Editing a minibinder against a stress responsive A/B barrel domain

Target, a stress responsive A/B barrel domain from Streptomycetaceae: MIRNIVFFKLNDGVTAENPDVAAGVELVEALEKEIPEIRQWEFGGHALDRMPISYDFALNSLFEDVDAFLRFMHHPAHQAVIAHWQTFSSWVVVDMDV

Starting binder, a helical design of 79 residues: SMSESLKEEIKEIMKAIKILIELASKLGAPAQEKIFKRLYDSLEDVLKSDVSDEELERYIKAAKHMVKVFKRVLDAYAQ

Computed backbone of the complex, before any changes:
């Protein structure tokens, strides 16, 4: 199986109250119901400021195999959501074979 | 047929997205304009594909939700 972990960082001066961020959160949360390849989907905002450097949101998702993950990656809903997040954030990714 | 009815619904959503493209252009929102153009093209590809009725229904639901959310974002820019 493939586990995809994403850490998002909001651009300088962008806060969670920004309407673009609020829309982005709503769109990410909806993907679980829209893309059948998604086996597990957990998304959340950073809650505990205890380290000098942290990210602002995390996604933990699970897919049956590489082919399912690639269908997810190319799904129009996912493409639109990623393009929206690109306007106010950046991210790092780990894809694990589990 | 059910498939023809669902594909007609996708075409109606594409008309709504085309309006969003024009609005984003008028508001000087090039990032949103690009997002909407990509969404439009993706739905056009779905119309050309041999996907099941269940998959068409999923695309329609997702596209309707995205149009609603993105319209709300553009309305905020117009204020």
């Amino acid at each position: 199986m493939i586990r995809n972990i994403v850490f998002f960082k909001l651009n300088d001066g962008v806060t969670a109250e920004n309407p673009d961020v609020a829309a982005g959160v709503e769109l990410v949360e909806a993907l679980e119901k829209e893309i059948p390849e998604i086996r597990q989907w957990e998304f959340g905002g950073h809650a505990l400021d205890r380290m000098p450097i942290s990210y602002d949101f995390a996604l933990n998702s699970l897919f049956e195999d590489v082919d399912a993950f690639l269908r997810f990656m190319h799904h129009p809903a996912h493409q639109a959501v990623i393009a929206h997040w690109q306007t106010f954030s950046s991210w790092v990714v780990v894809d694990m074979d589990v | 047929s059910m498939s023809e009815s669902l594909k007609e619904e996708i075409k109606e959503i594409m008309k709504a997205i085309k309006i969003l493209i024009e609005l984003a252009s008028k508001l000087g929102a090039p990032a949103q304009e690009k997002i909407f153009k990509r969404l439009y093209d993706s739905l056009e590809d779905v119309l050309k594909s041999d996907v099941s009725d269940e998959e068409l229904e999923r695309y329609i639901k997702a596209a309707k939700h995205m149009v609603k959310v993105f319209k709300r974002v553009l309305d905020a820019y117009a204020q």

The site was mostly helical, spanning target residues P19 to E34 and P76 to T87, with P36 and H75 in adjoining loops. Much of it was small or nonpolar, with acidic groups at D20, E26 and E34. The binder met it with helices 2 and 3. Every structure and effect on binding here is a model's prediction, presumably reasonable but never measured. Edited residues always belong to the binder.

1. I35->V shortened a helix 2 side chain that rested on target A83 and H84. The edit was predicted to be helpful, and this variant became the running best. V35 kept both partners, while binder L39 gained contact with target A80 and binder A76 with target P19. Losing one carbon may have let the helices settle closer.

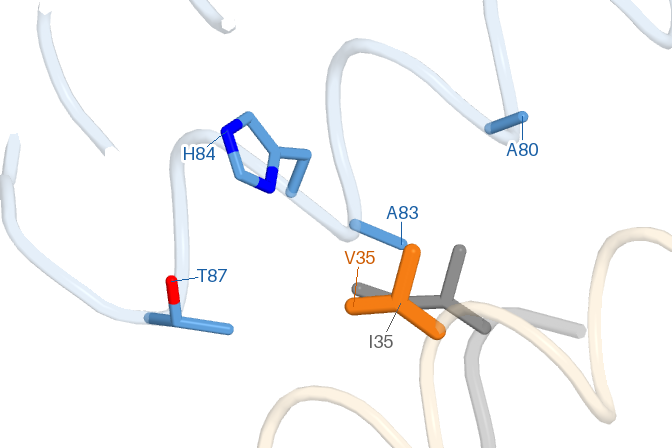
I35->V near target A80, A83, H84 and T87, with the old side chain gray, the new one orange and the target's residues blue. Each close-up shows one of several predicted models, with close polar atoms joined by dashes; the text counts only contacts that most of the models share.

2. R38->F replaced an arginine that only grazed target Q79 and A83. Computed binding went down, and the edit was dropped. The ring lay against A83, but binder L39 lost target A80, so a rigid aromatic here may have propped helix 2 away from the surface.

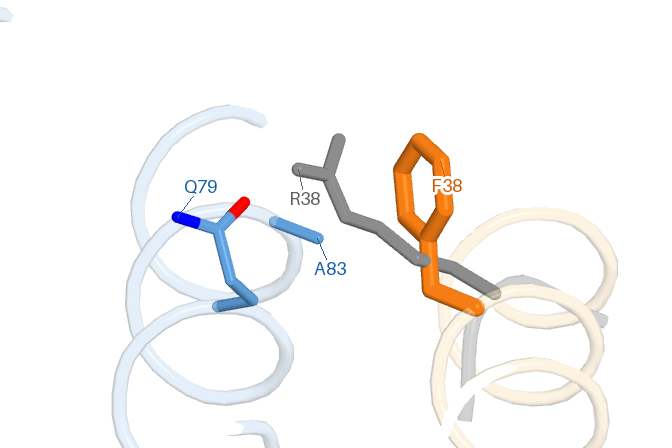
R38->F beside target Q79 and A83.

3. V35->T + R38->T + R58->Y + V73->N changed both contacting helices. V35 had sat on target A83 and H84 and R58 on target P36, while R38 brushed target Q79 and A83, and V73 brushed target P19, D20 and A23. The variant underperformed badly in silico, with no reliable placement on the target. Making two valines polar plausibly cost nonpolar packing, though no edit was isolated.

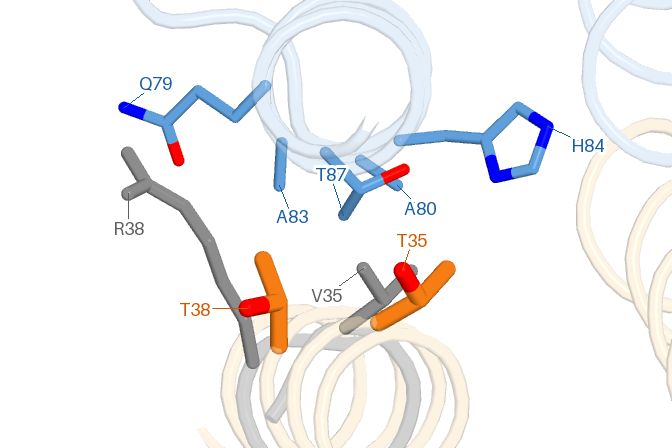
V35->T + R38->T overlaid on the earlier pose, with target Q79, A80, A83, H84 and T87.

4. V69->L + F70->A altered neighbors on helix 3, where V69 had touched target A23, E26 and L27, and F70 target L27 and H84. The pair was predicted to be very harmful, and the model could not settle on a complex. Leucine may have crowded the target helix, or removing the ring may have left a hollow.

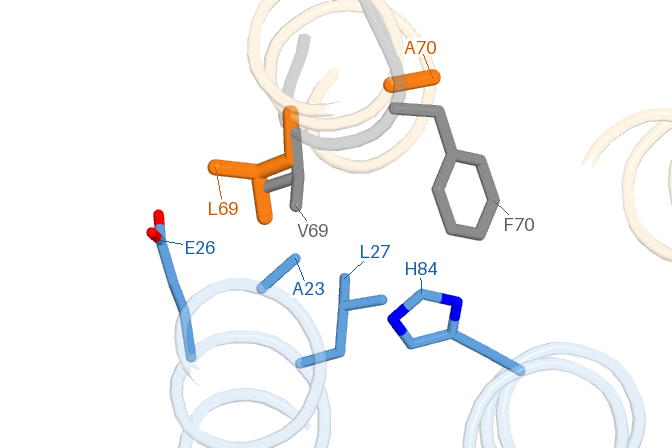
V69->L + F70->A overlaid on the earlier pose, with target A23, E26, L27 and H84.

5. A31->L + Q32->E + A62->I + V69->Y came next. A31 had leaned on target T87, A62 on target E34, and V69 on target A23, E26 and L27; Q32 skimmed target D20, H84 and T87. Computed binding fell steeply, leaving no trustworthy pose. Larger side chains at the close-fitting positions 62 and 69 were plausible culprits, as was a new acid near target D20.

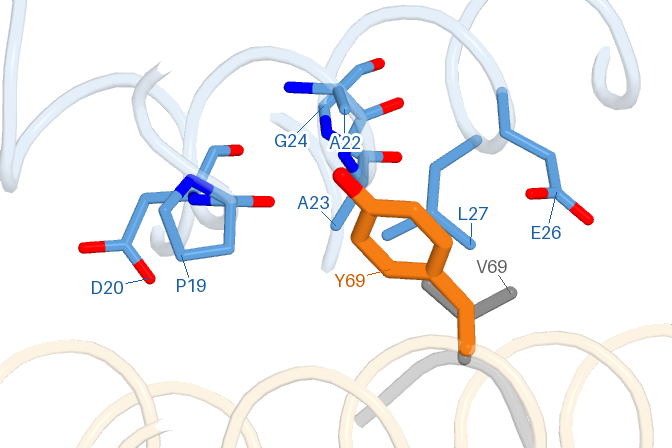
V69->Y overlaid on the earlier pose, with target residues including A23, E26 and L27.

6. In F36->L + L39->F + S42->T + R58->Q, F36 had no steady target partner, while L39, S42 and R58 had met target A80, P76 and P36, respectively. This variant was predicted to bind far more weakly and could not be docked with confidence. Reshaping several helix 2 residues may have disturbed the binder's own packing, but the cause could not be assigned.

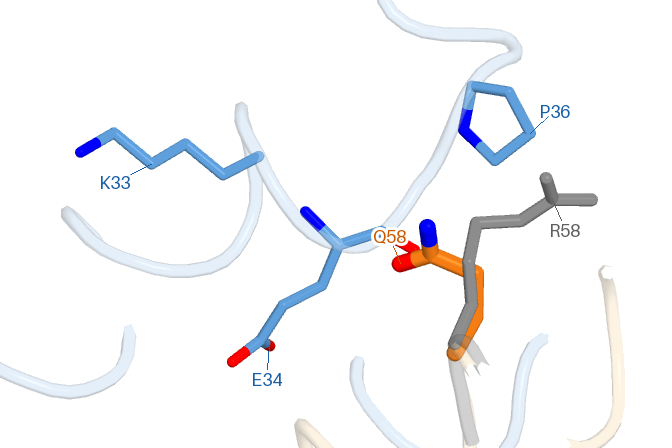
R58->Q overlaid on the earlier pose, with target K33, E34 and P36.

7. V35->L + R38->N + H65->N + M66->I involved a polar contact, the hydrogen bond from H65 to target E26. V35 had covered target A83 and H84, M66 had covered target L27 and A77, and R38 had lightly met target Q79 and A83. The set proved very harmful in the prediction, and no dependable pose emerged. Asparagine might have been too short to reach E26, though any of the edits could have contributed.

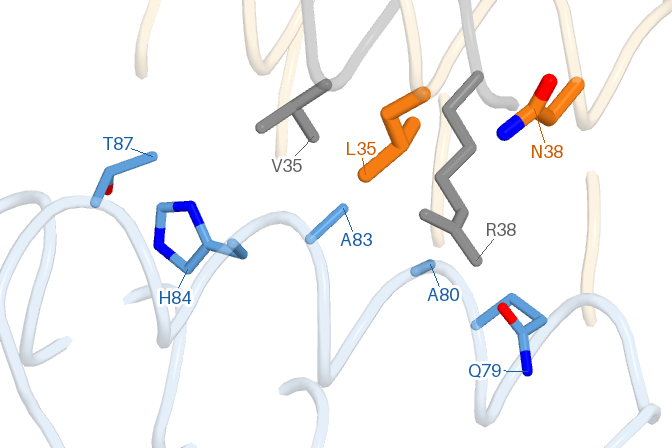
V35->L + R38->N near target Q79, A80, A83, H84 and T87.

8. Q32->E + R72->Y replaced the glutamine at the fringe of target D20, H84 and T87, and the arginine that formed a salt bridge with target E26. Computed binding went sharply down, and the binder's position became uncertain. Both edits made the binder more negative opposite acidic residues, and tyrosine cannot form that salt bridge, so electrostatics was a reasonable suspect.

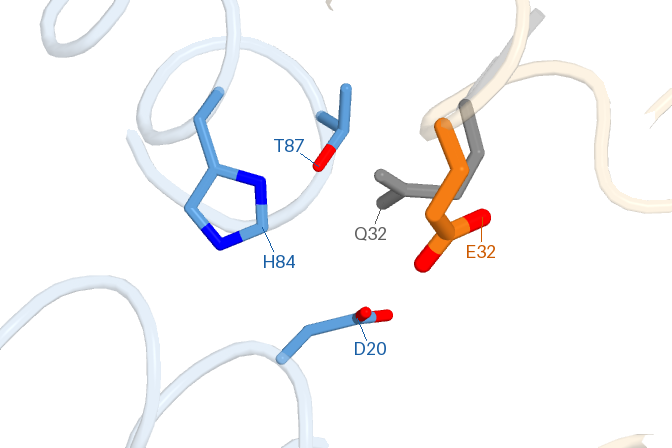
Q32->E overlaid on the earlier pose, with target D20, H84 and T87.

9. Q32->N kept the amide but shortened the side chain that skimmed target D20, H84 and T87. It underperformed the running best by a wide margin in silico, with no convincing complex. Such faint contacts did not explain the loss. Asparagine suits helices less well than glutamine, which might have mattered near the start of helix 2.

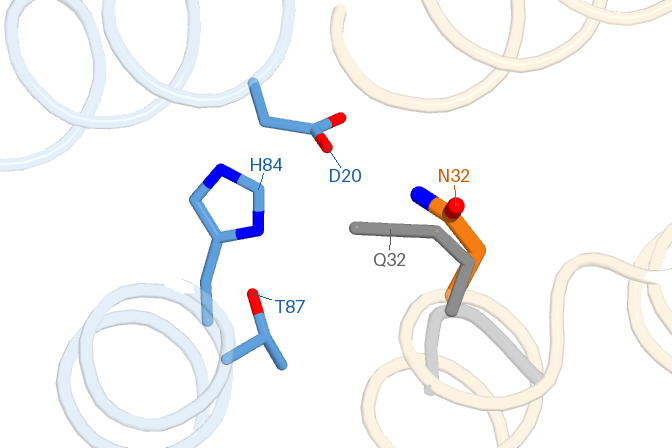
Q32->N near target D20, H84 and T87.

10. A31->K + R58->Q changed opposite ends of the interface, where A31 had touched target T87 and R58 target P36. The variant was predicted to bind more tightly, and both edits entered the running best. K31 and Q58 kept the same partners, so the contacts offered no clear explanation, and neither edit could be credited alone. R58->Q had also been in variant 6, a reminder that a group's result says little about each member.

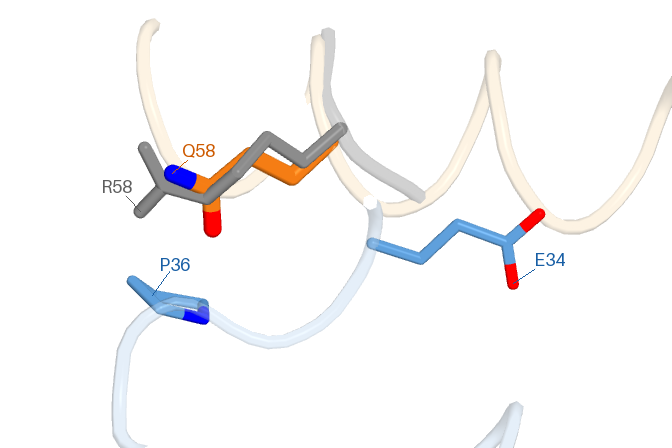
R58->Q beside target E34 and P36.

11. I19->A + L39->Y + F70->Y + V73->I touched all three helices. I19 had no steady contact, L39 lay on target A80, F70 lay on target L27 and H84, and V73 just reached target P19, D20 and A23. The variant outperformed the running best in silico, and all its edits were carried forward. Y39 spanned target P76 and A80, and I73 pressed on target A23 and H84, whereas Y70 only brushed target A80 and position 19 remained uninvolved. Binder S42, M66 and Y77 lost their packing against target P76, A77 and D20, respectively. Better filling at positions 39 and 73 may have outweighed those losses.

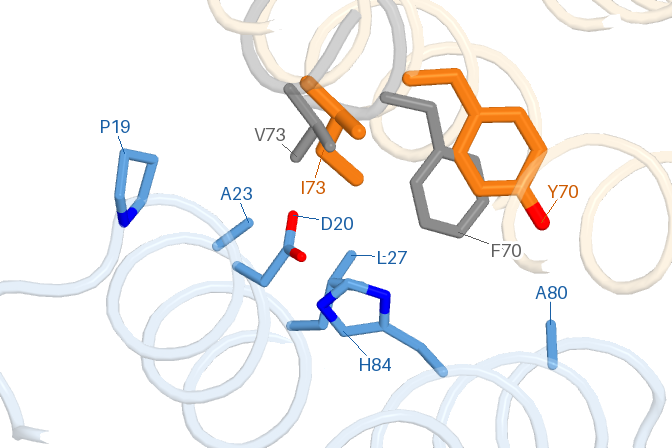
V73->I + F70->Y among target P19, D20, A23, L27, A80 and H84.

12. Y59->H put a smaller ring where tyrosine had rested on target H75 and P76. The edit was predicted to be harmful and was not kept. H59 retained both partners. Binder S42 gained target P76 and binder Y70 gained target H84, but binder I73 lost H84 and binder A76 lost target P19. The smaller, more polar ring may have let the binder tilt, loosening the far end of helix 3.

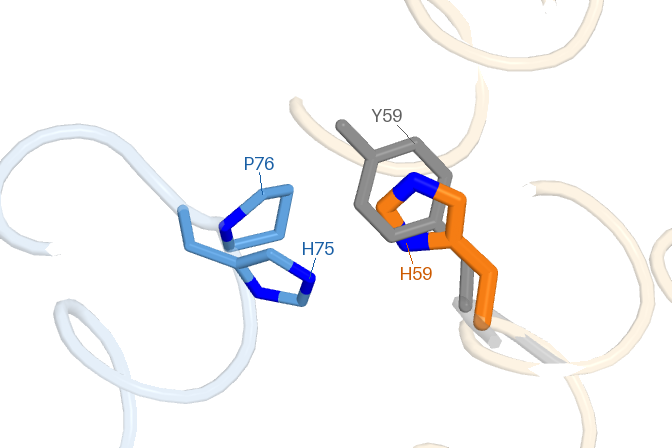
Y59->H against target H75 and P76.

13. Q32->R + Y39->F + Y59->H + M66->Q followed. Q32 had grazed target D20 and T87, Y39 had covered target P76 and A80, Y59 target H75 and P76, and M66 target L27 and A80. Predicted binding dropped heavily, without a credible pose. Y59->H was already unfavorable alone, and a polar amide at 66 would probably have suited its nonpolar partners poorly.

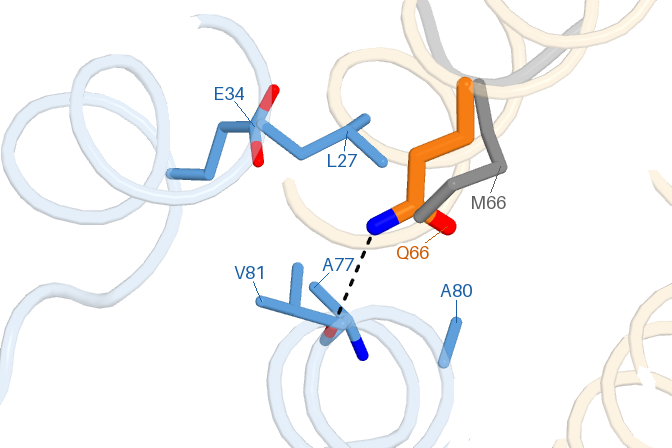
M66->Q among target L27, E34, A77, A80 and V81.

14. S42->A + A62->M + H65->S + R72->M replaced both polar partners of target E26, the hydrogen-bonding H65 and the salt-bridging R72. A62 had sat against target E34, and S42 was in slight contact with target P76. The model predicted much weaker binding and found no firm placement. Leaving E26 without its partners was a likely cost, and methionine may also have been too large at 62.

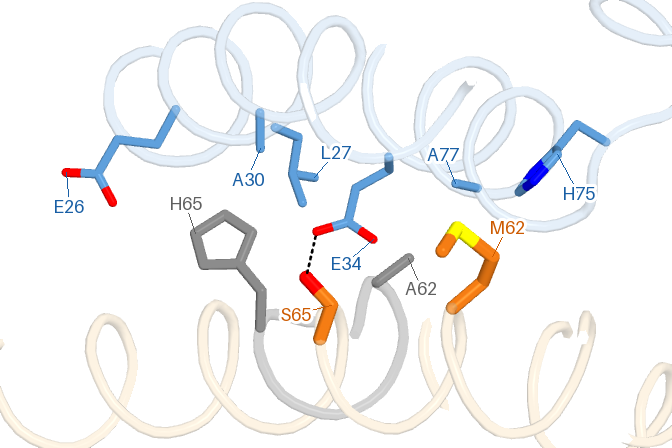
A62->M + H65->S near target residues including E26, A30 and E34.

15. E4->D + Y59->H paired a helix 1 position that had no steady target contact with the ring lying on target H75 and P76. This variant underperformed severely in silico. It still had a pose, in which H59 touched only P76 and D4 had no steady partner. The drop exceeded that for Y59->H alone, suggesting an indirect cost from aspartate, perhaps through its weaker helix preference.

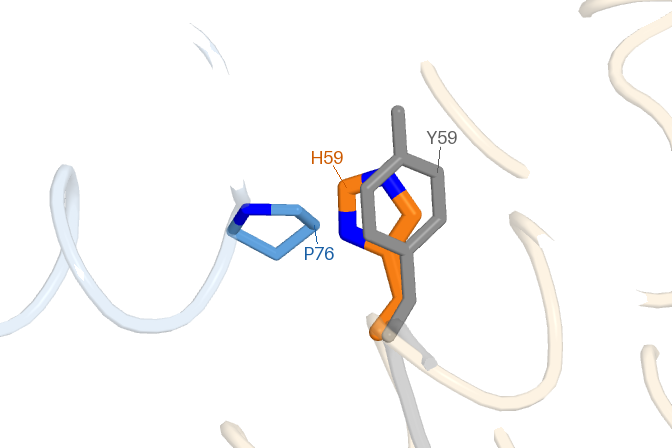
Y59->H beside target P76, with the earlier binder laid onto the new pose.

16. E22->A + A63->Y edited helices 1 and 3 at positions that made no steady contact with the target. Computed binding went far down, and no pose was well supported. Lost contacts could not account for this, so a disturbance of the binder's own structure was one possibility.

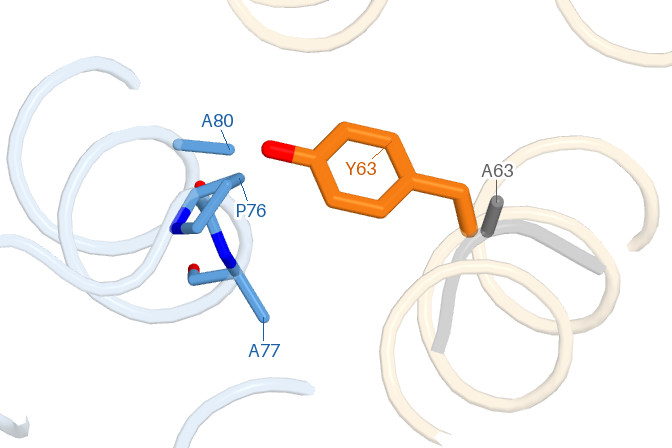
A63->Y overlaid on the earlier pose, with target P76, A77 and A80.

17. H65->K exchanged the histidine that both packed against and hydrogen-bonded to target E26 for a lysine. The edit was predicted to be strongly harmful, leaving the complex unresolved. A positive charge near the glutamate was apparently not enough. Histidine's flat shape and directed hydrogen bond may have been what counted, consistent with the earlier variants carrying asparagine or serine here.

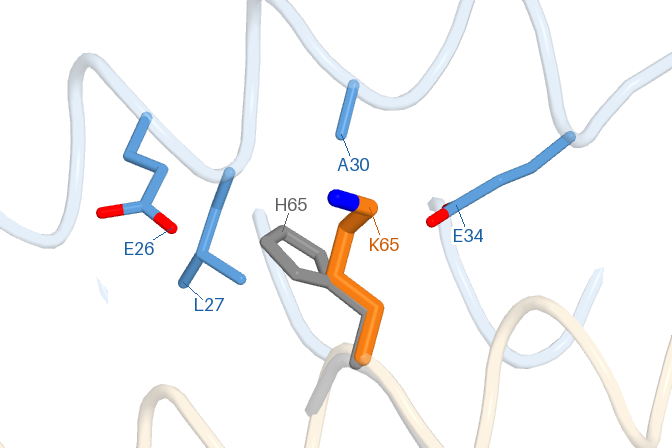
H65->K near target E26, L27, A30 and E34.

18. In S5->E + R38->I + S42->T + Q58->E, S5 had no steady contact, R38 was by now hydrogen-bonded to target Q86, S42 grazed target P76, and Q58 rested on target P36. The combination was predicted to be harmless but no improvement, so the running best stood. I38 traded the hydrogen bond for contact with target A83, T42 sat against P76, E58 kept P36, and E5 stayed clear of the target. These rim positions seemed tolerant, although gains and losses might have cancelled.

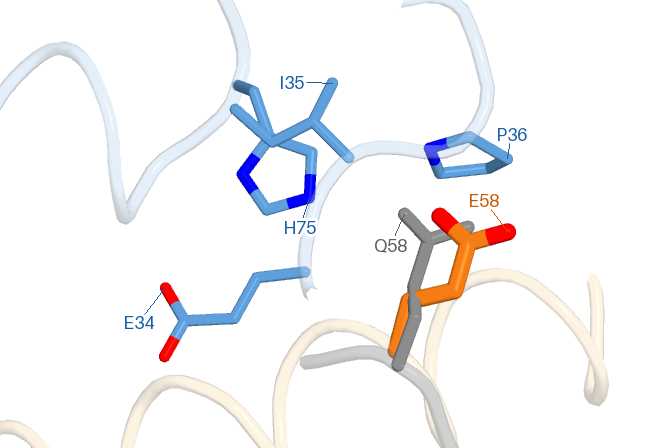
Q58->E near target E34, I35, P36 and H75.

19. A63->Y, by itself, enlarged a helix 3 alanine that had no steady target partner. The variant was predicted to bind much more weakly, again with no reliable pose. This edit was therefore enough to account for variant 16. A tyrosine may not have fitted between the binder's helices, distorting the face they presented.

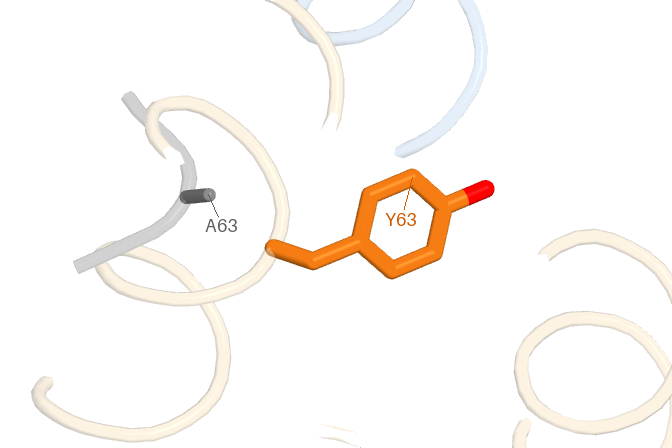
A63->Y, with no target residue close enough to be drawn.

The best design overall was variant 11, which carried I19->A + A31->K + I35->V + L39->Y + R58->Q + F70->Y + V73->I. Its modelled interface was confident, and it far outperformed the start in silico.

Final binder: SMSESLKEEIKEIMKAIKALIELASKLGAPKQEKVFKRYYDSLEDVLKSDVSDEELEQYIKAAKHMVKVYKRILDAYAQ

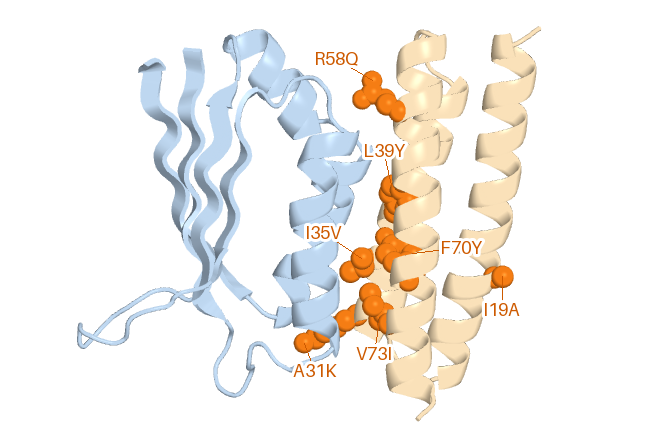
The final complex, with the target pale blue, the binder pale orange and the side chains that differ from the start as orange spheres.

For this target, the predictions favored closely fitted nonpolar side chains: binder V35 on target A83 and H84, M66 on target L27 and A80, V69 on target A23 and L27, and I73 on target A23 and H84. Small binder alanines at 62 and 76 met target E34 and P19. Tyrosines suited the region around target P76, with binder Y39 reaching target A80 and binder Y59 reaching target H75. Target E26 was best served by binder H65 and R72 together. At the rim, binder K31, R38 and Q58 met target T87, Q86 and P36, and there seemed to be more freedom.

The predictions argued against lysine at binder position 65, histidine at 59, phenylalanine at 38, asparagine at 32 and tyrosine at 63, each tested alone. Weaker evidence, from combined edits, argued against removing R72, enlarging 62 or 69, or making 35, 66 or 73 polar. They also favored caution at positions such as 32 and 63, which mattered despite having little or no contact with the target.